Nanobody design against a Thiomonas DUF6471 domain

An arginine stands out at this site, sitting on a target helix beside a run of leucines and offering a binder both a positive charge and a long stem to pack against. The target is a DUF6471 domain-containing protein from Thiomonas, possibly a single domain of it, and the binder is a nanobody. All structures and binding outcomes here come from computation, and none is measured.

Target sequence: MLRNERNPGSADGRQAIDWEREARRIIKSLMVRHDCSAKRLSLLLELQGIEIESRALSNRINRGTFSFAFFLQIARCLNVDKVDVRAISRQ

Starting nanobody: QVQLQESGGGLVQAGGSLRLSCAASGNTSAIEDAGWYRQAPGKEREFVAAILGSGLTQYADSVKGRFTISRDNAKNTVYLQMNSLKPEDTAVYYCASLSRKYWGQGTQVTVSS

The two are predicted to dock like this:
Amino acid sequence: MLRNERNPGSADGRQAIDWEREARRIIKSLMVRHDCSAKRLSLLLELQGIEIESRALSNRINRGTFSFAFFLQIARCLNVDKVDVRAISRQ
Amino acid sequence: QVQLQESGGGLVQAGGSLRLSCAASGNTSAIEDAGWYRQAPGKEREFVAAILGSGLTQYADSVKGRFTISRDNAKNTVYLQMNSLKPEDTAVYYCASLSRKYWGQGTQVTVSS
């Protein structure tokens, strides 16, 4: 009786990619690169018409479950033209 | 108002240029995170440009590519270079301290067609 192969990552005990952590890492790295605290980012978002308090903003970023639209708003505030997602696959 | 003083406004033909200045007296941290807003008659005050302590800049879409914000820390002054001016840029322009959430009295910019 032949068995279907399973995803090796789940079968050998290795962790699957934590996509929420990777999303958080991307935004956090952009903020560090631009010397932009949650307080400054909240201010930039407010200038663009998006009201969010700095603690609430930090919490949303840390959860890593933010929408892609929310990511685009942040990227615009930080003048980000592109994000290199190959870094995620390289580990 | 006493802490931020705008200057450089005036009347200019469409397509022309102006450079606005915002001098902060005393406290150099007043312009660490600074910006420009404008208000046309009958309209709400709107964001124009910002410069943060890191040097990160932001612009409203309506002015991007035409306006440049800069800062001279030695002179405690923020500038707004306005090129390719259009009649719709006519407004009172306000310098703002973003970290302290106040702005000056404003300077009038009038762009004639």

Numbering is sequential along each chain, with no antibody scheme. In the starting design, the first lead, Glu32 and Asp33 of CDR1 form salt bridges with target Arg40. Binder Leu98 in CDR3 lies against target Leu43, Leu52 in CDR2 against Leu44, and framework Tyr37 and Phe47 against Leu47. More of CDR2 meets target His34 and the stretch from Arg76 to Asn79.

The first variant changes leucine 98 to glutamate, and predicted affinity is lower. Leucine packs on target Leu43, whereas the variant has no reliable pose. A charge is probably a poor partner for this nonpolar patch.

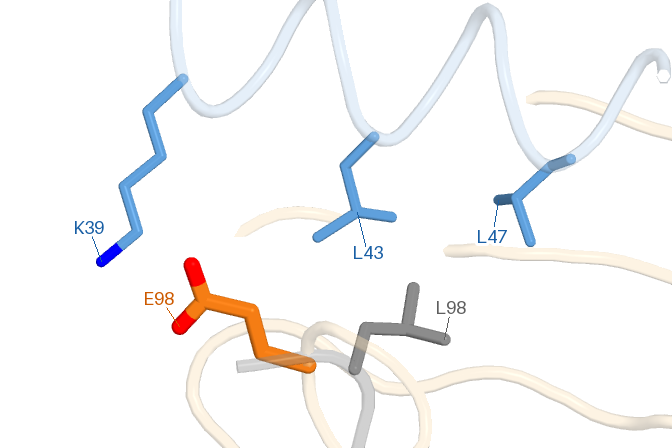
Leucine 98 to glutamate, overlaid on the earlier pose near target Lys39, Leu43 and Leu47, with the old side chain gray, the new one orange and target residues blue. Throughout, dashed lines are the polar contacts of just the one model drawn; the text follows the consensus of the predictions, so the two can differ.

Combining glycine 53 to tyrosine with serine 54 to leucine is predicted to weaken binding. In the current lead, Gly53 grazes target Arg40 and Ser54 hydrogen bonds to the backbone of His34. The variant cannot be placed with confidence. Added bulk may crowd the loop, but the two effects are inseparable.

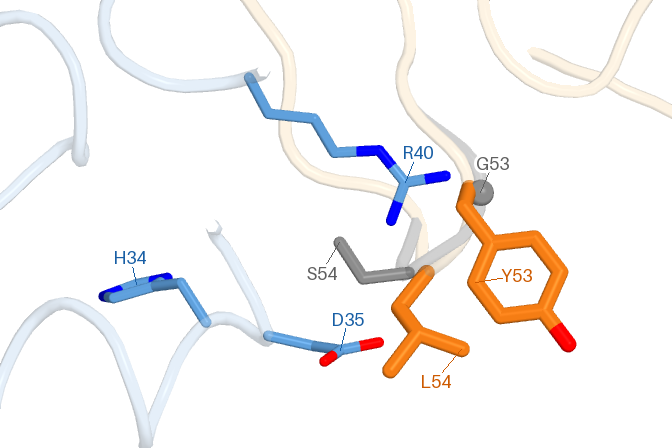
Glycine 53 to tyrosine and serine 54 to leucine, near target His34, Asp35 and Arg40.

Aspartate 33 to phenylalanine, with glutamine 58 to arginine, is expected to reduce affinity. Asp33 pairs with target Arg40, while Gln58 hydrogen bonds to Asn79 and the backbone of Arg76 and Cys77. No dependable pose emerges. Losing the acid or bringing positive charge toward Arg76 could each be responsible.

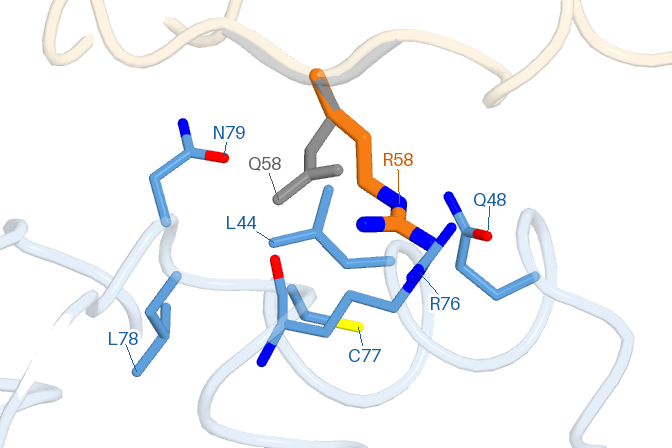
Glutamine 58 to arginine, overlaid on the earlier pose near target Leu44, Gln48 and Arg76 to Asn79.

With glutamine 58 to glutamate alone, predicted affinity falls, and the binding geometry is uncertain. The shapes are similar, but glutamate cannot donate hydrogen bonds as the amide does, which likely matters opposite the backbone carbonyls of target Arg76 and Cys77.

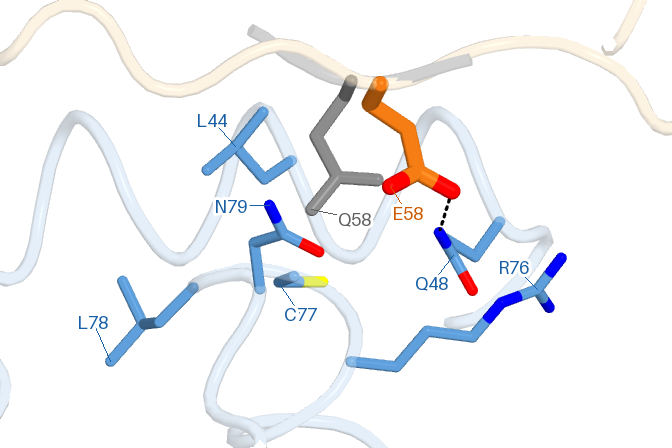
Glutamine 58 to glutamate, near target Leu44, Gln48 and Arg76 to Asn79.

Pairing aspartate 33 to glutamine with leucine 98 to phenylalanine is predicted to weaken binding. One substitution removes a charge facing target Arg40, and the other enlarges the side chain on Leu43. With no trustworthy pose, neither can be singled out.

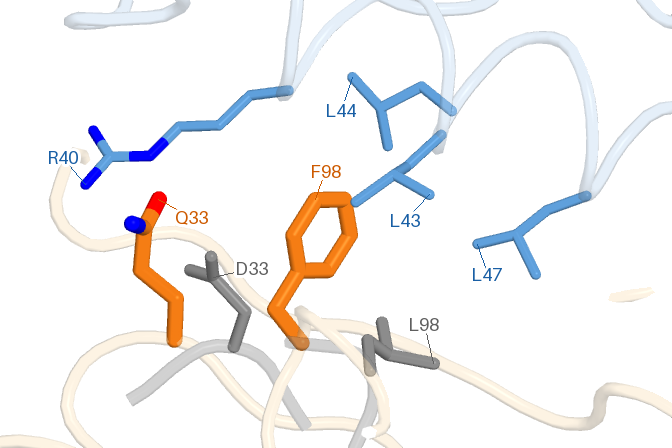
Aspartate 33 to glutamine and leucine 98 to phenylalanine, near target Arg40, Leu43, Leu44 and Leu47.

Threonine 57 to leucine, together with lysine 101 to asparagine, leaves predicted affinity about the same. Position 57 bonds to target Asn79 through its backbone, which leucine does too, and position 101 has no steady contact in either form. Binder Leu56 gains packing on Cys36, while the contacts from Tyr37 to Leu47, Ser54 to His34 and Gln58 to Arg76 lapse. The lead is unchanged.

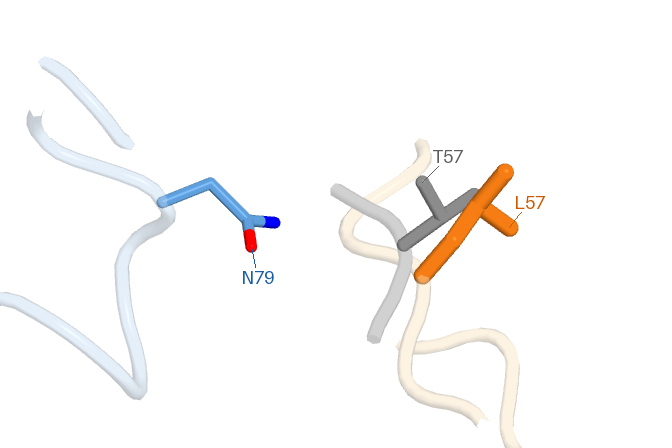
Threonine 57 to leucine, beside target Asn79.

Serine 54 to tyrosine has little effect on predicted affinity and is not carried forward. The hydrogen bond to target His34 gives way to packing on Asp35, and binder Leu52 picks up Leu43. The Glu32 salt bridge, the Tyr37 packing and the bond from Gln58 to Arg76 disappear, so gains and losses may cancel.

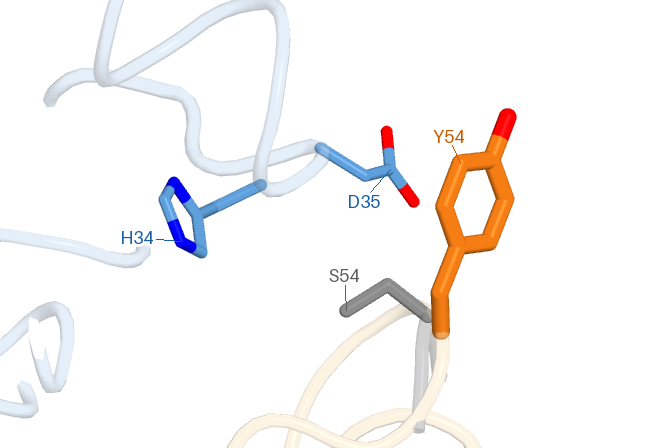
Serine 54 to tyrosine, near target His34 and Asp35.

Tyrosine 59 to phenylalanine is expected to leave affinity essentially unchanged. Tyrosine has no steady target contact and phenylalanine only brushes Gln48, so the hydroxyl seems dispensable. Binder Gln58 loses its bond to Arg76, and the starting design remains the current lead.

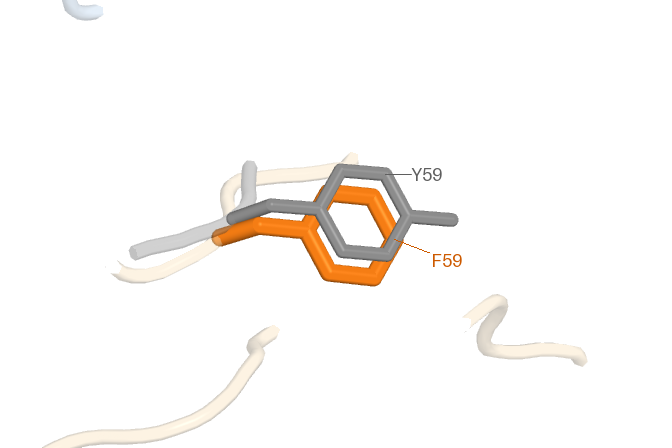
Tyrosine 59 to phenylalanine, with no target residue near enough to draw.

Predicted affinity is lower for aspartate 33 to glutamine combined with lysine 101 to arginine. The pose is unresolved. Since Lys101 makes no lasting target contact and its replacement keeps the charge, the likelier cause is the loss of Asp33, whose salt bridge with target Arg40 a neutral amide cannot reproduce.

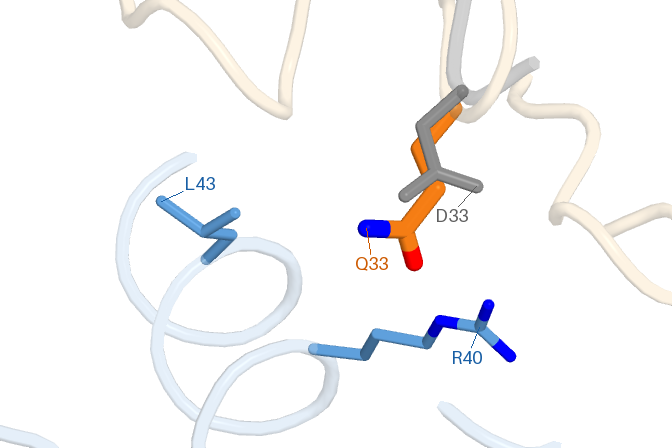
Aspartate 33 to glutamine, near target Arg40 and Leu43.

Serine 54 to glutamine plus leucine 56 to serine is expected to reduce affinity. Ser54 bonds to target His34, and Leu56 rests on Leu78 and Asn79, but the variant has no convincing pose. Position 54 tolerates tyrosine, so suspicion falls more on replacing the nonpolar Leu56 with something small and polar.

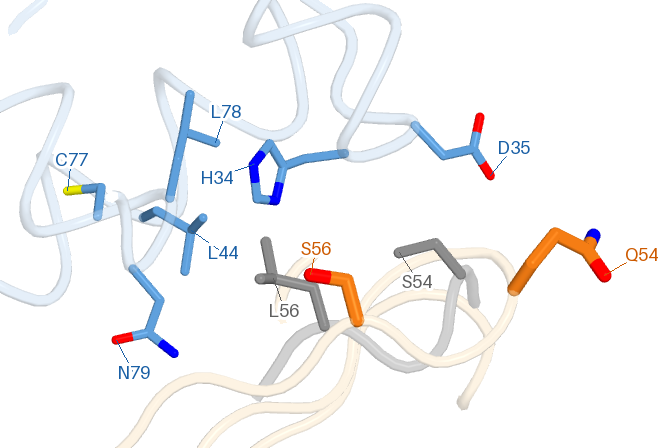
Serine 54 to glutamine and leucine 56 to serine, near target His34, Asp35, Leu44 and Cys77 to Asn79.

For glutamate 32 to aspartate with leucine 52 to phenylalanine, predicted affinity holds roughly level. The shorter acid loses its salt bridge with target Arg40, and binder Gln58 again lets go of Arg76. The ring at 52 extends the contact from Leu44 to Arg40, Leu43 and Leu47. Broader packing brings no net gain in this combination, and the lead stays.

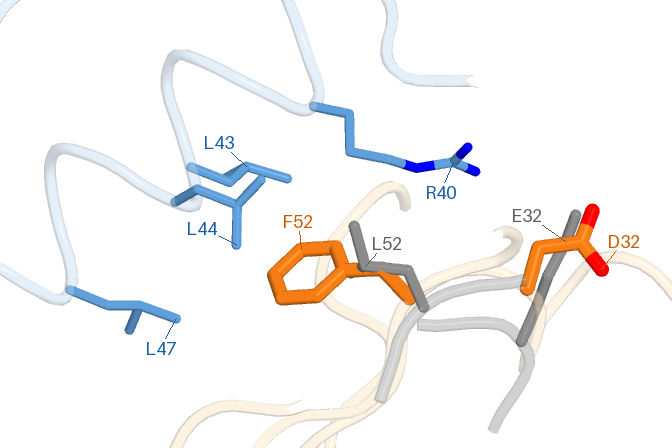
Glutamate 32 to aspartate and leucine 52 to phenylalanine, near target Arg40, Leu43, Leu44 and Leu47.

Leucine 52 to arginine is predicted to weaken binding. The packing on target Leu44 is replaced by no well-defined arrangement. A positive charge probably fits badly against leucines and close to Arg40.

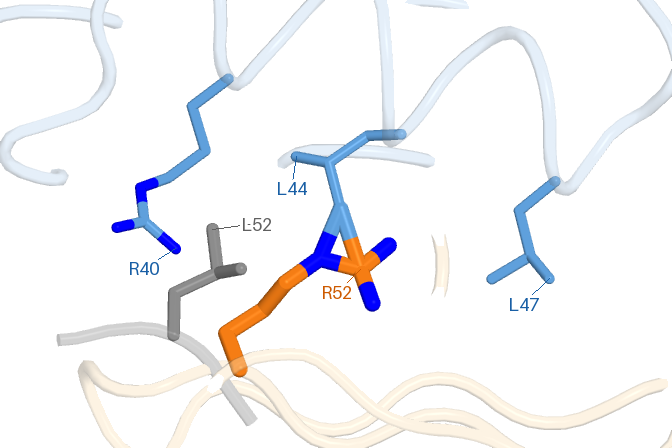
Leucine 52 to arginine, near target Arg40, Leu44 and Leu47.

With glutamine 58 to asparagine, predicted affinity is much higher. The shorter amide keeps the packing and backbone hydrogen bond at target Cys77, gives up the bonds to Arg76 and Asn79, and now packs on Leu44 and bonds to Gln48. The backbone of binder Tyr59 also bonds to Gln48. Removing one methylene appears to seat CDR2 better against the leucine-bearing helix. This variant becomes the current lead.

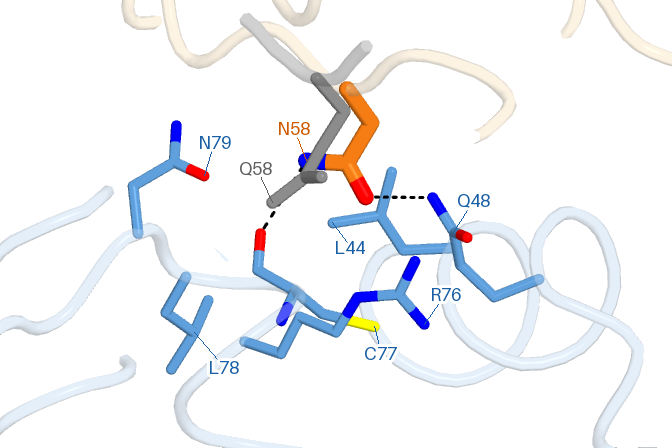
Glutamine 58 to asparagine, near target Leu44, Gln48 and Arg76 to Asn79.

Threonine 28 to serine, with leucine 98 to phenylalanine, is expected to enhance affinity. Position 28 has no steady contact before or after. Leu98 by now only skims target Leu43 and Leu47, whereas phenylalanine packs on Arg40, Leu43 and Leu44. Binder Arg100 gains a salt bridge with Glu46, while Glu32 loses its bridge and Leu52 its packing on Leu44. The ring is the likelier contributor, though it is not isolated here, and its earlier setback came with Gln58 present and Asp33 missing. Both substitutions join the current lead.

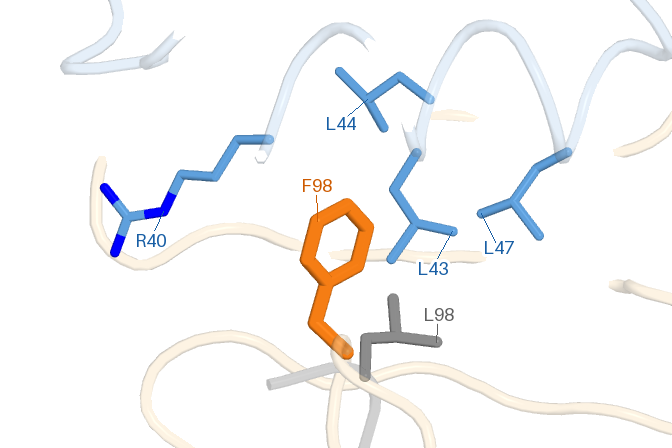
Leucine 98 to phenylalanine, near target Arg40, Leu43, Leu44 and Leu47.

Serine 54 to lysine barely shifts predicted affinity and is set aside. Like tyrosine, lysine trades target His34 for packing on Asp35. Binder Asp33 and Leu52 gain packing along the helix, while Leu56 loses His34 and Asn79 and Asn58 loses its packing on Cys77. The interface seems to rearrange without net benefit.

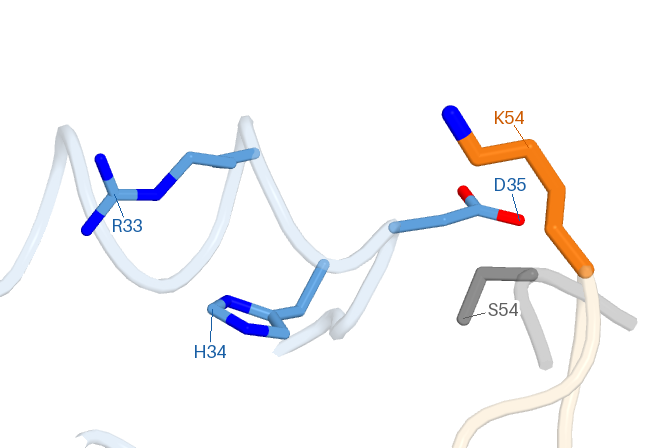
Serine 54 to lysine, near target Arg33, His34 and Asp35.

Aspartate 33 to tryptophan, with phenylalanine 98 to leucine, is predicted to weaken binding greatly. No credible pose remains. The pair removes both the acid and the ring that meet target Arg40, and either loss or the bulk of tryptophan may contribute.

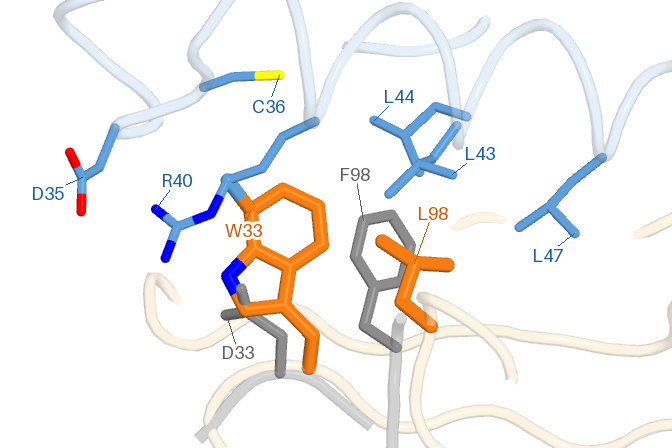
Aspartate 33 to tryptophan and phenylalanine 98 to leucine, near target Asp35, Cys36, Arg40, Leu43, Leu44 and Leu47.

Phenylalanine 98 to threonine, on its own, is expected to reduce affinity. Threonine reaches target Leu43 but not Arg40 or Leu44. The Glu32 salt bridge and the packing of Leu52 on Leu44 return without making up the difference, which suggests that broad nonpolar coverage at 98 is worth more.

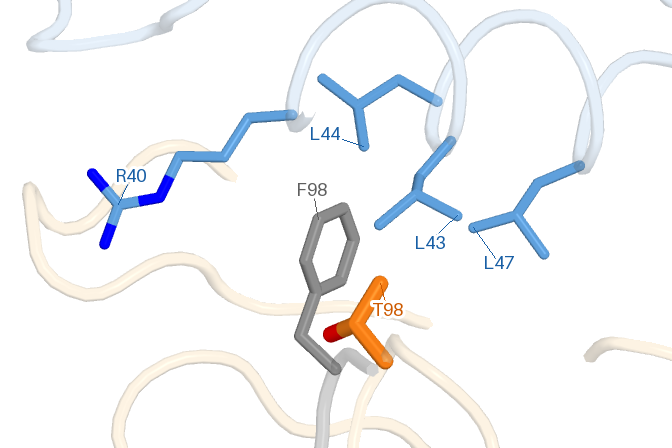
Phenylalanine 98 to threonine, near target Arg40, Leu43, Leu44 and Leu47.

Predicted affinity is far lower for threonine 57 to methionine with asparagine 58 to tyrosine. In the current lead, the Thr57 backbone bonds to target Asn79 and Asn58 fits against Leu44 and Cys77, while the variant's placement is doubtful. Position 57 accepted leucine earlier, so an oversized ring at 58 is the more plausible cause.

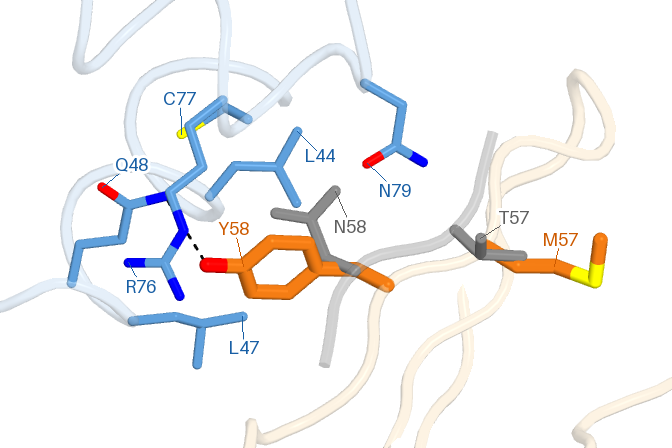
Threonine 57 to methionine and asparagine 58 to tyrosine, near target Leu44, Leu47, Gln48, Arg76, Cys77 and Asn79.

Leucine 52 to valine is predicted to strengthen binding. Leucine only lightly touches target Cys36, Arg40 and Leu44, whereas valine packs on Leu44. Binder Ser54 adds a backbone-to-backbone hydrogen bond with His34, and Leu56 gains Cys36. With Phe98 on the same patch, a smaller side chain may let CDR2 settle closer. The substitution is kept.

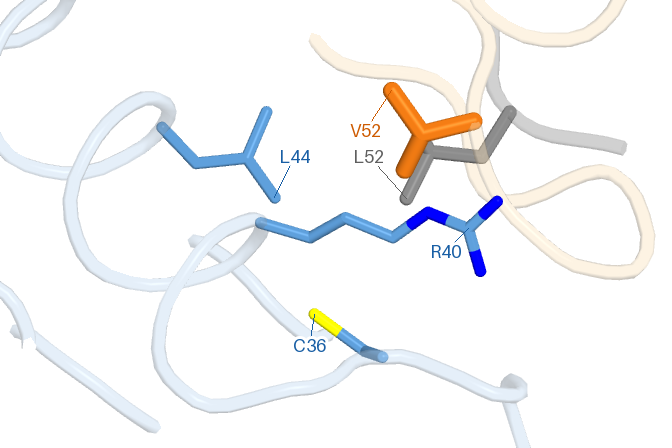
Leucine 52 to valine, near target Cys36, Arg40 and Leu44.

This last variant is the best overall, carrying Ser28, Val52, Asn58 and Phe98. Its modelled interface is confident, and its predicted affinity is far higher than that of the starting design.

Final nanobody: QVQLQESGGGLVQAGGSLRLSCAASGNSSAIEDAGWYRQAPGKEREFVAAIVGSGLTNYADSVKGRFTISRDNAKNTVYLQMNSLKPEDTAVYYCASFSRKYWGQGTQVTVSS

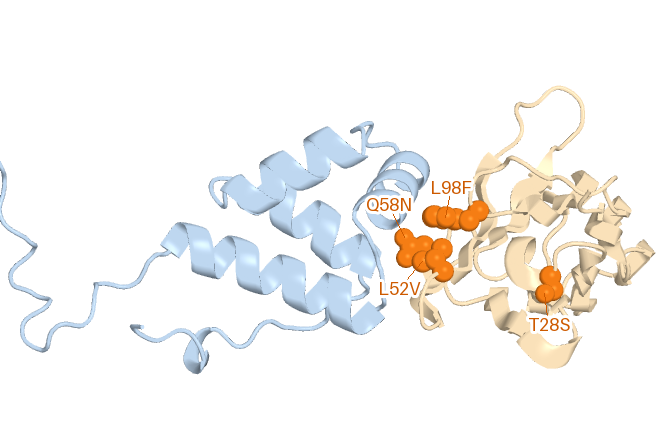
The final complex, with the target pale blue, the binder pale orange and side chains that differ from the start as orange spheres.

The predictions favor nonpolar coverage of target Leu43, Leu44 and Leu47, with acidic support at Arg40. On the binder, that means phenylalanine at 98, compact valine at 52, and the framework aromatics Tyr37 and Phe47. Asp33 is worth keeping: every variant without it has lower predicted affinity, although it is never changed alone. The Glu32 salt bridge appears expendable. Along the rest of the site, the predictions favor a short, neutral amide at 58 against target Leu44 and Cys77, and leucine at 56 against His34, Cys36, Leu78 and Asn79. Binder Arg100 and Asp61 add salt bridges with target Glu46 and Arg76, though neither is tested. Positions 54, 57, 59 and 101 look more forgiving. The changes to avoid, by these predictions, are arginine at 52, glutamate or threonine at 98, charge or probably bulk at 58, and probably a small polar residue at 56.